Designing a minibinder against a Cardiobacterium YceI-like protein

How do you grip a surface where oily side chains sit right beside charged and polar ones? Covering the oily groups is favorable, but any polar group that loses its water needs a new partner. That is the problem at our site on a lipid/polyisoprenoid-binding YceI-like domain-containing protein from Cardiobacterium.

Here is the target, which may be one domain of that protein: MNIRTTLLAAAFVSGAAIAAPVKYDIDPTHFFVQIDVPHLGFSHIPGLFKEVSGSYVYDSDTGEIKDANVVVEMTSLDTGHGERDEHLQKYLNSAKFPEATFKSTGWKDGQLSGDLTFNGQTKSITVPVSKNGEGKDPWGGYRSGFETAFTLKPADYGANIEVAPEVAIKVSGEGIQAK

And here is our starting point, a helical minibinder of 94 residues: MSEEERRRRLARLLGLNEKQLTEARIAFVRALEADIRANGGRMPRMEAAVDLMRDAVREYKRRNGIPETEEDEDSPETREAYRESIEDILEQAQ

Predicted complex (target, then binder):
């Protein structure tokens, strides 16, 4: 083989040597926590929490996600109507408990378990996680993407929103390799 | 009377704790949504909604082994508490 091929192979090995597991910091501009709230059977109201932060560890050799710590600023909710946002935040008790948090506790067969704290109450949940793309981005970073969808019962956390007994949650997000 | 005080009054009238009251009110919302679908998308009049709530509470109690209090279910006080509860629930949907 010529020198060019040897140097390319060495550079490729060096450039591809991302040691698993890898810690990722959530990219707050590419981490979308969406809700879907029923409206009396007439429609569903979409909402987005616009301020989300945190980190996680992903092992590309095993597919495991661990040490996930996600913080959602509850007052960042946007349903596209300011009066509705204020109304919903009243029933979500966001003034008293302005953060919802998720702290992972285990991983098994594509299922991420963790403690969800919402409205000052903590419950264990298990959610399915789908792996999305991974690799170098055009801005000098290394990204890893995931999606999940699940339902949440506000009453389990003491939030009495009887018109929305189950709220569909969808998360689509990216992390950037830490440091 | 605050919404919280109305909830406590209704829970007392029905012999339910706070969690059971929330579950019974959710059962009403599901019954209301089903009624709207069955009736061409029309909201029932308040008196029909009160009957739906009474029936939803009865079914909830039956499914969860909670004794029914028939005398209280038909009292003017209980029916007024149902109306107030329905109004509070519908306010959540605004």
């Amino acid at each position: 083989m010529n020198i060019r091929t040897t140097l390319l192979a060495a550079a490729f090995v060096s450039g591809a040597a991302i040691a698993a597991p890898v810690k990722y910091d959530i990219d707050p501009t590419h981490f979308f926590v969406q809700i879907d709230v029923p409206h009396l059977g007439f429609s569903h109201i979409p909402g987005l929490f616009k301020e989300v932060s945190g980190s996680y560890v992903y092992d590309s050799d095993t597919g495991e996600i661990k040490d996930a710590n996600v913080v959602v600023e509850m007052t960042s909710l946007d349903t596209g109507h300011g009066e509705r946002d204020e109304h919903l935040q009243k029933y979500l008790n966001s003034a008293k408990f302005p953060e919802a948090t998720f702290k992972s506790t285990g991983w098994k067969d594509g299922q991420l378990s963790g403690d969800l704290t919402f409205n000052g109450q903590t419950k264990s949940i298990t959610v399915p996680v789908s792996k999305n793309g991974e690799g170098k981005d055009p801005w000098g970073g290394y990204r890893s993407g995931f999606e999940t969808a699940f339902t949440l019962k506000p009453a389990d956390y003491g939030a009495n929103i009887e018109v929305a007994p189950e709220v569909a949650i969808k998360v689509s997000g990216e992390g950037i390799q830490a440091k | 009377m605050s919404e919280e005080e109305r909830r406590r009054r209704l829970a007392r009238l029905l012999g339910l704790n706070e969690k059971q009251l929330t579950e019974a009110r959710i059962a009403f919302v599901r019954a209301l949504e089903a009624d709207i679908r069955a009736n061409g998308g029309r909201m029932p009049r308040m008196e029909a909604a009160v009957d739906l709530m009474r029936d939803a509470v009865r079914e909830y109690k039956r499914r969860n082994g909670i004794p029914e209090t028939e005398e209280d279910e038909d009292s003017p006080e209980t029916r007024e508490a149902y109306r107030e509860s329905i109004e509070d629930i519908l306010e959540q949907a605004q």

None of these binders has been made or tested; both the structures and the binding effects are predictions. Each round makes a substitution in the best design so far, which I call the template.

We begin with Q92R, in the binder's fifth helix. The glutamine rests against target Y91, I161 and V163, and hydrogen bonds to E162 and to the backbone of N160, E162 and V163. When we assess Q92R, the binder is predicted to fall far short of the template. No reliable bound arrangement emerges, so we can only infer that the longer, charged arginine cannot reproduce the amide's fit.

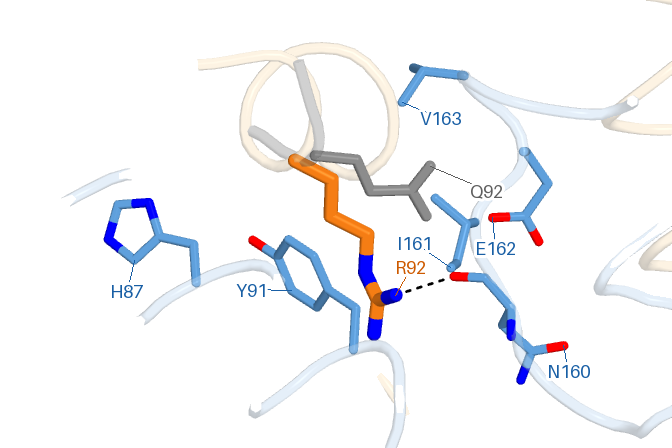
Q92R, with the old side chain in gray, the new one in orange, and target H87, Y91 and N160 through V163 in blue. The close-ups each come from a single predicted structure, whose polar contacts are dashed; only those that persist from model to model count as bonds in the text.

Next, Q92S puts a short hydroxyl side chain in place of that same backbone-binding amide. Adding Q92S should make binding much weaker. Again the binder cannot be placed with confidence. With both a longer and a shorter polar residue failing, glutamine's reach and its ability to both donate and accept hydrogen bonds probably matter.

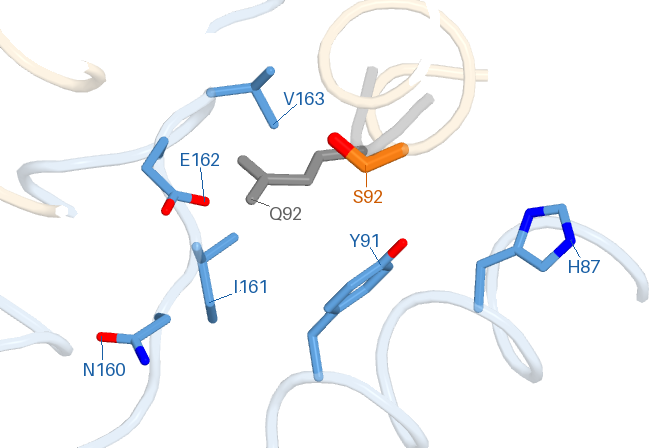
Q92S beside target H87, Y91 and N160 through V163.

Now we move to the binder's second helix for T22Y, where threonine hydrogen bonds to target N160. According to the structural model, T22Y increases binding. The tyrosine lies against target A155, N160 and E162, although binder R7 and Q92 lose their contacts with N160. The broad ring apparently covers enough surface to repay those losses, and T22Y enters the template.

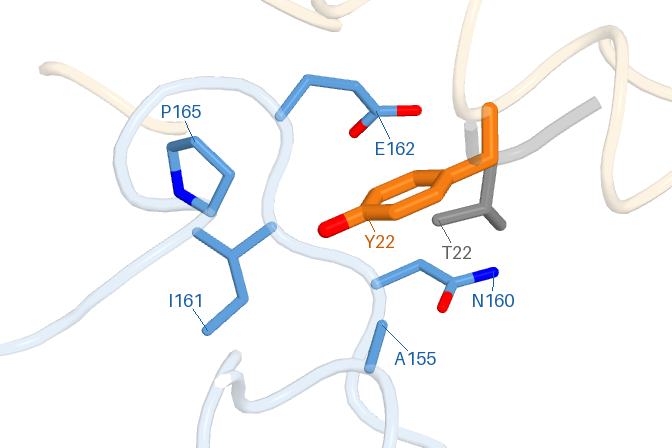
T22Y among target A155, N160, I161, E162 and P165.

E91Y changes a fifth-helix glutamate that leans on target H87 and hydrogen bonds to it through the binder's backbone. Once E91Y is in the sequence, affinity is expected to be about the same. The ring still touches H87, but the hydrogen bond goes. Elsewhere, binder E3 gains a hydrogen bond to the target's own Y91, while binder L90 leaves target L40. These changes may cancel, and we keep the glutamate.

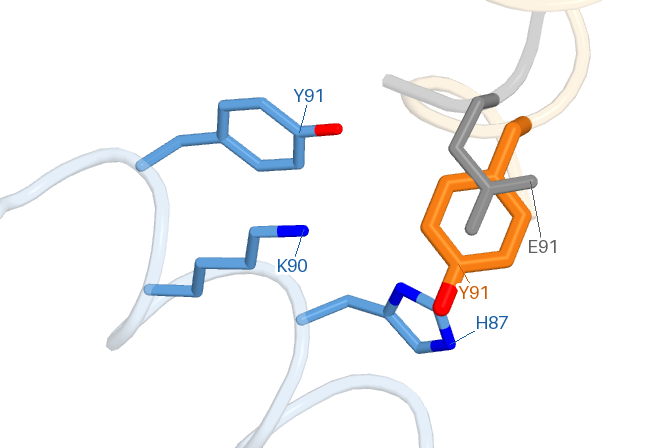
Binder E91Y with target H87, K90 and Y91.

A93Q takes us into the binder's tail, where alanine touches target L40 and makes a backbone hydrogen bond to H39. With A93Q, the prediction is a poorer binder than the template. Glutamine keeps those contacts and also settles against target H39 and V163, but binder L90 loses L40, and binder E91 loses its bond to H87. A polar amide may be costly in such hydrophobic surroundings.

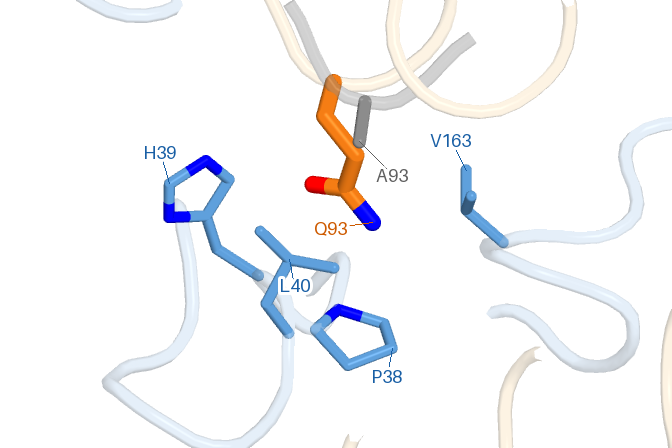
A93Q near target P38, H39, L40 and V163.

Back in the fifth helix, I89D replaces an isoleucine that only grazes target V163. The I89D variant is modelled as a weaker binder than the template. Contacts elsewhere are both gained and lost, but the aspartate itself lands close to target E162, so repulsion between the carboxylates is the likely cause.

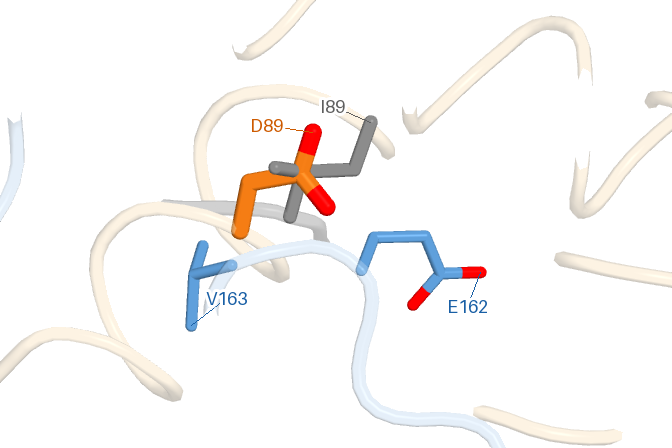
I89D alongside target E162 and V163.

With I26F we return to the second helix, where isoleucine sits against target E162 and P165. On assessment, the I26F binder is predicted to underperform the template by a wide margin. There is no dependable bound structure to inspect, but a rigid phenyl ring may be too bulky for this space.

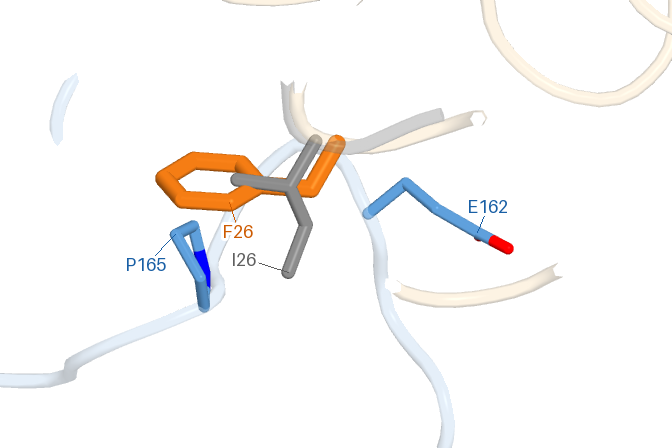
I26F with target E162 and P165.

I26V takes that same isoleucine, facing target E162 and P165, and shortens it by a carbon. Adding I26V should make binding tighter. Valine touches the same residues, so the contacts alone don't explain the gain. A cramped spot that prefers a small side chain would fit both this result and the phenylalanine's. The template now carries T22Y/I26V.

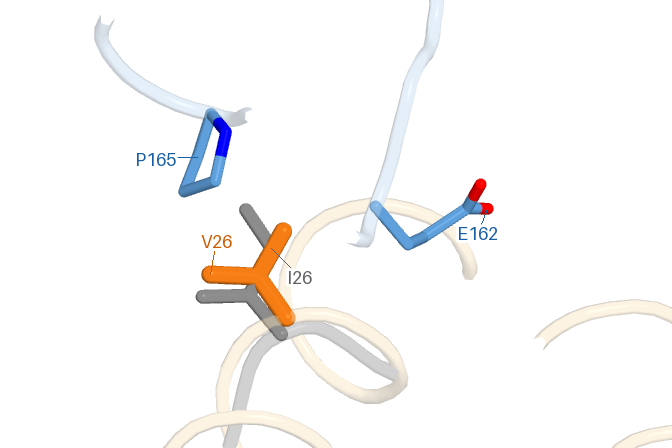
I26V with target E162 and P165.

On this template we revisit E91Y, with the glutamate still touching target H87 and bonded to it through the backbone. In the structural model, E91Y leaves binding essentially unaffected. This time both contacts survive, and binder Q92 adds a backbone hydrogen bond to H87. Binder E3 again finds target Y91 while binder L90 loses L40. Extra hydrogen bonds, it seems, need not add up to a benefit.

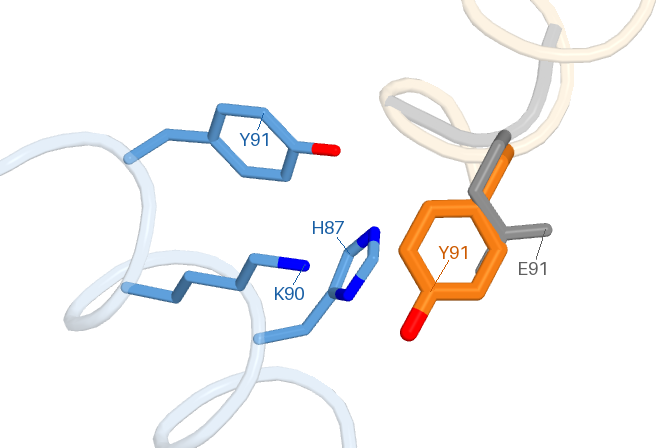
E91Y on the T22Y/I26V template, with target H87, K90 and Y91.

L52I lies in the binder's third helix, at a leucine with no persistent contact with the target. With L52I in the sequence, computed affinity is about unchanged. Isoleucine makes no lasting contact either, and such a conservative swap presumably goes unnoticed at the interface.

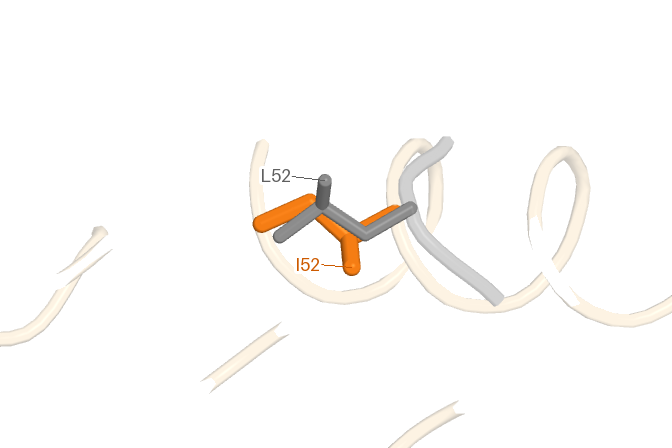
L52I, with no target residue near enough to be drawn.

E91N trades the glutamate resting on target H87 for a shorter, neutral amide. The prediction for E91N: likely on par with the template. Asparagine no longer leans on H87, yet the backbone hydrogen bond remains, which suggests that the side chain contributes little here.

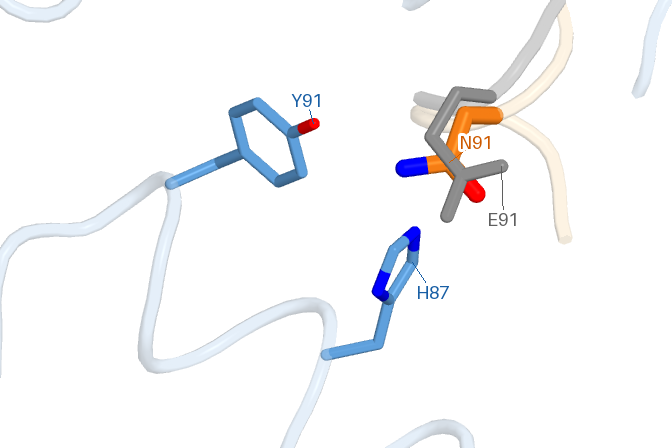
Binder E91N next to target H87 and Y91.

R25Y, in the second helix, replaces an arginine that lies along target E162 and forms a salt bridge with it. The R25Y variant is predicted to be a far weaker binder than the template. Tyrosine still touches E162 but cannot pair with its charge, which is probably the main cost. Binder M43 picks up target F42, while binder L90 loses L40 and binder E91 loses its bond to H87.

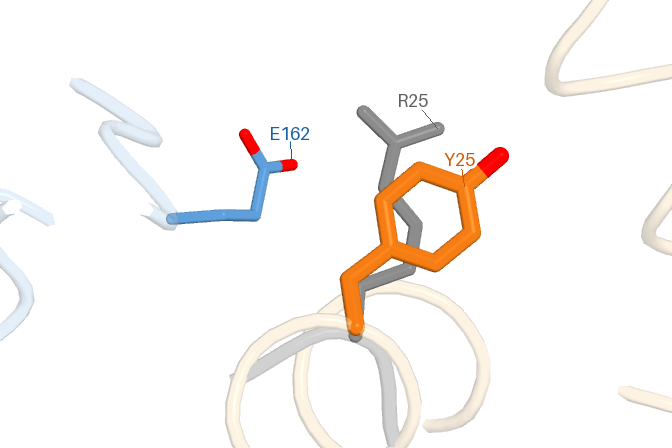
R25Y opposite target E162.

Now consider A93L, at the tail alanine that touches target L40 and hydrogen bonds to H39. When we assess A93L, the binder is predicted to outperform the template. Leucine nestles among target H39, I45, R84, L88 and V163, and its backbone now bonds to R84. Binder E3 also gains a salt bridge to target K90 and engages Y91, while binder R7 gives up its salt bridge to E162.

Why does leucine help where the similarly sized glutamine does not? It probably fills a largely hydrophobic pocket without having to strip water from an amide. The template becomes T22Y/I26V/A93L.

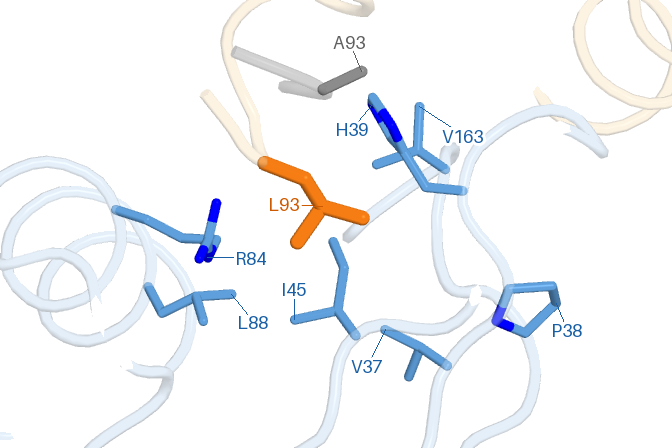
A93L among target V37, P38, H39, I45, R84, L88 and V163.

E91Q removes the charge from a glutamate whose only contact is now its backbone hydrogen bond to target H87. Adding E91Q should make binding no different. The bond persists, and since it uses the main chain, glutamine presumably serves as well as glutamate. The template stays as it is.

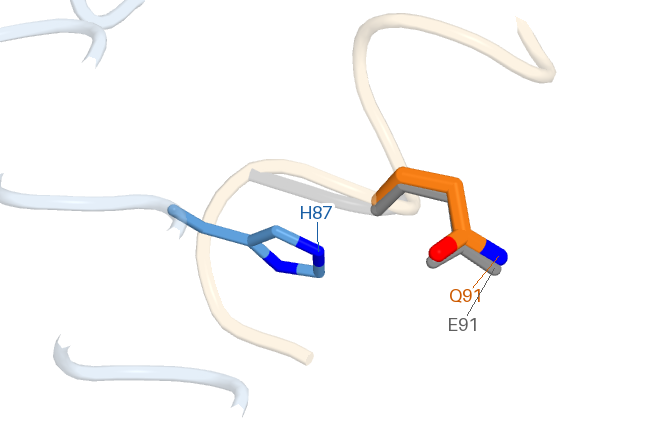
E91Q beside target H87.

V29H changes a second-helix valine that sits against target E162 and V163. According to the structural model, V29H decreases binding. Histidine keeps V163 but loses E162. Around it, binder R7 and E33 gain polar contacts, while binder E3 loses target Y91 and binder L90 loses L40. The larger, more polar ring may fit poorly enough to shift the interface.

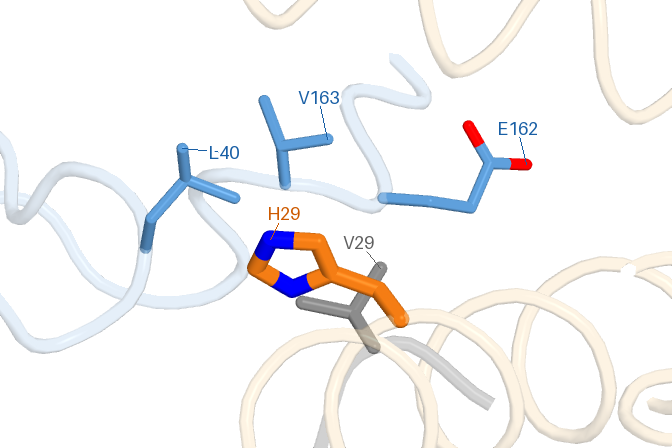
V29H with target L40, E162 and V163.

L93F puts an aromatic ring in place of the leucine held among target H39, I45, R84, L88 and V163. Once L93F is in the sequence, affinity is expected to be lower. Phenylalanine reaches new partners in target V37, I161 and A164, but gives up H39 and the backbone bond to R84. Binder E91 also loses its bond to target H87, which binder Q94 now touches. The ring may fit only by pulling the tail out of position.

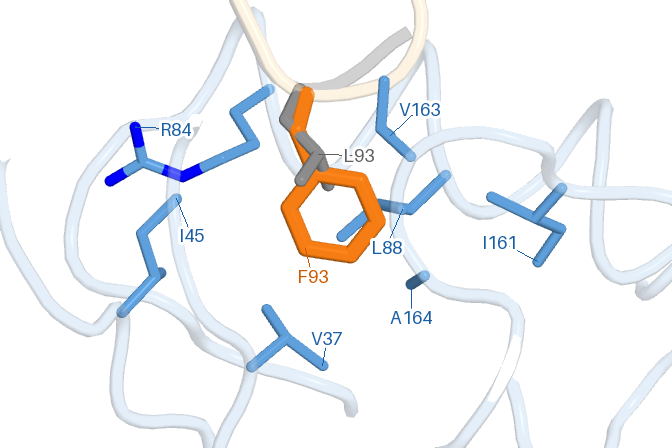
L93F among target V37, I45, R84, L88, I161, V163 and A164.

We also try R25Y on the current template, where the arginine still lies against target E162 and pairs with its charge. With R25Y, the prediction is a much poorer binder than the template. Again tyrosine keeps the contact without the salt bridge. Binder R7 now forms its own bridge to E162, yet apparently cannot stand in for R25.

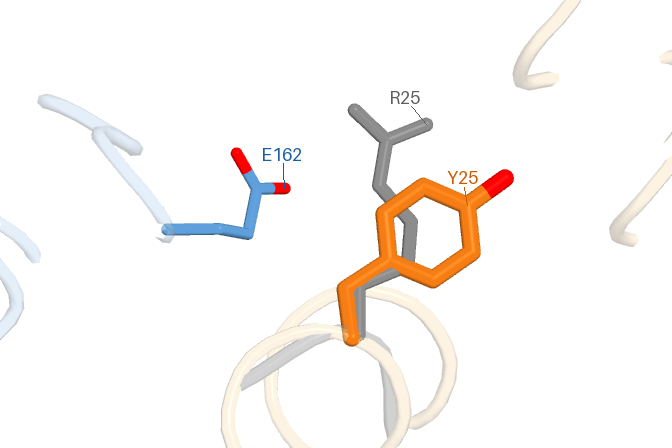
R25Y on the T22Y/I26V/A93L template, with target E162.

That leaves T22Y/I26V/A93L as the best design, with a confidently modelled interface and predicted binding far better than at the start.

Here is its sequence: MSEEERRRRLARLLGLNEKQLYEARVAFVRALEADIRANGGRMPRMEAAVDLMRDAVREYKRRNGIPETEEDEDSPETREAYRESIEDILEQLQ

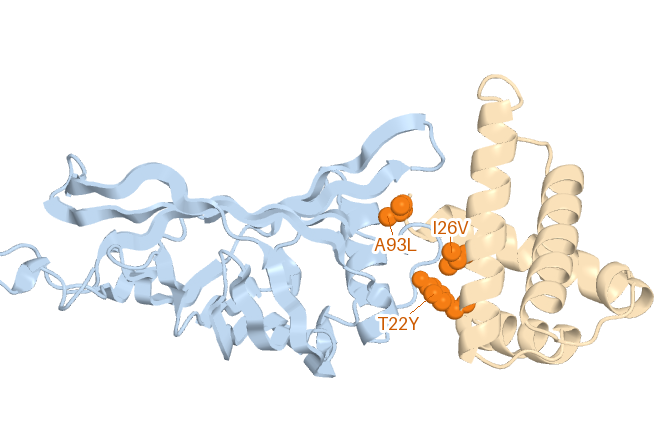
The final complex, with the target in pale blue, the binder in pale orange, and the side chains changed by T22Y/I26V/A93L as orange spheres.

So what does this target want? The predictions favor a binder that closely surrounds target N160 through P165. From the fifth helix, that means glutamine at binder position 92, hydrogen bonding to the target's backbone. From the second helix, it means arginine at 25 to pair with target E162, a broad tyrosine at 22, and compact valines at 26 and 29. In the tail they favor a medium-sized hydrophobic residue, leucine at 93, for the pocket by target I45, L88 and V163. Binder positions 52 and 91 tolerate the substitutions tried.

What the predictions disfavor is replacing binder Q92, losing the salt bridge at 25, placing a negative charge at 89, or putting a polar amide at 93. They also caution against bulk for its own sake: the rings tried at 26, 29 and 93 all fare worse than the smaller aliphatic side chains they replace.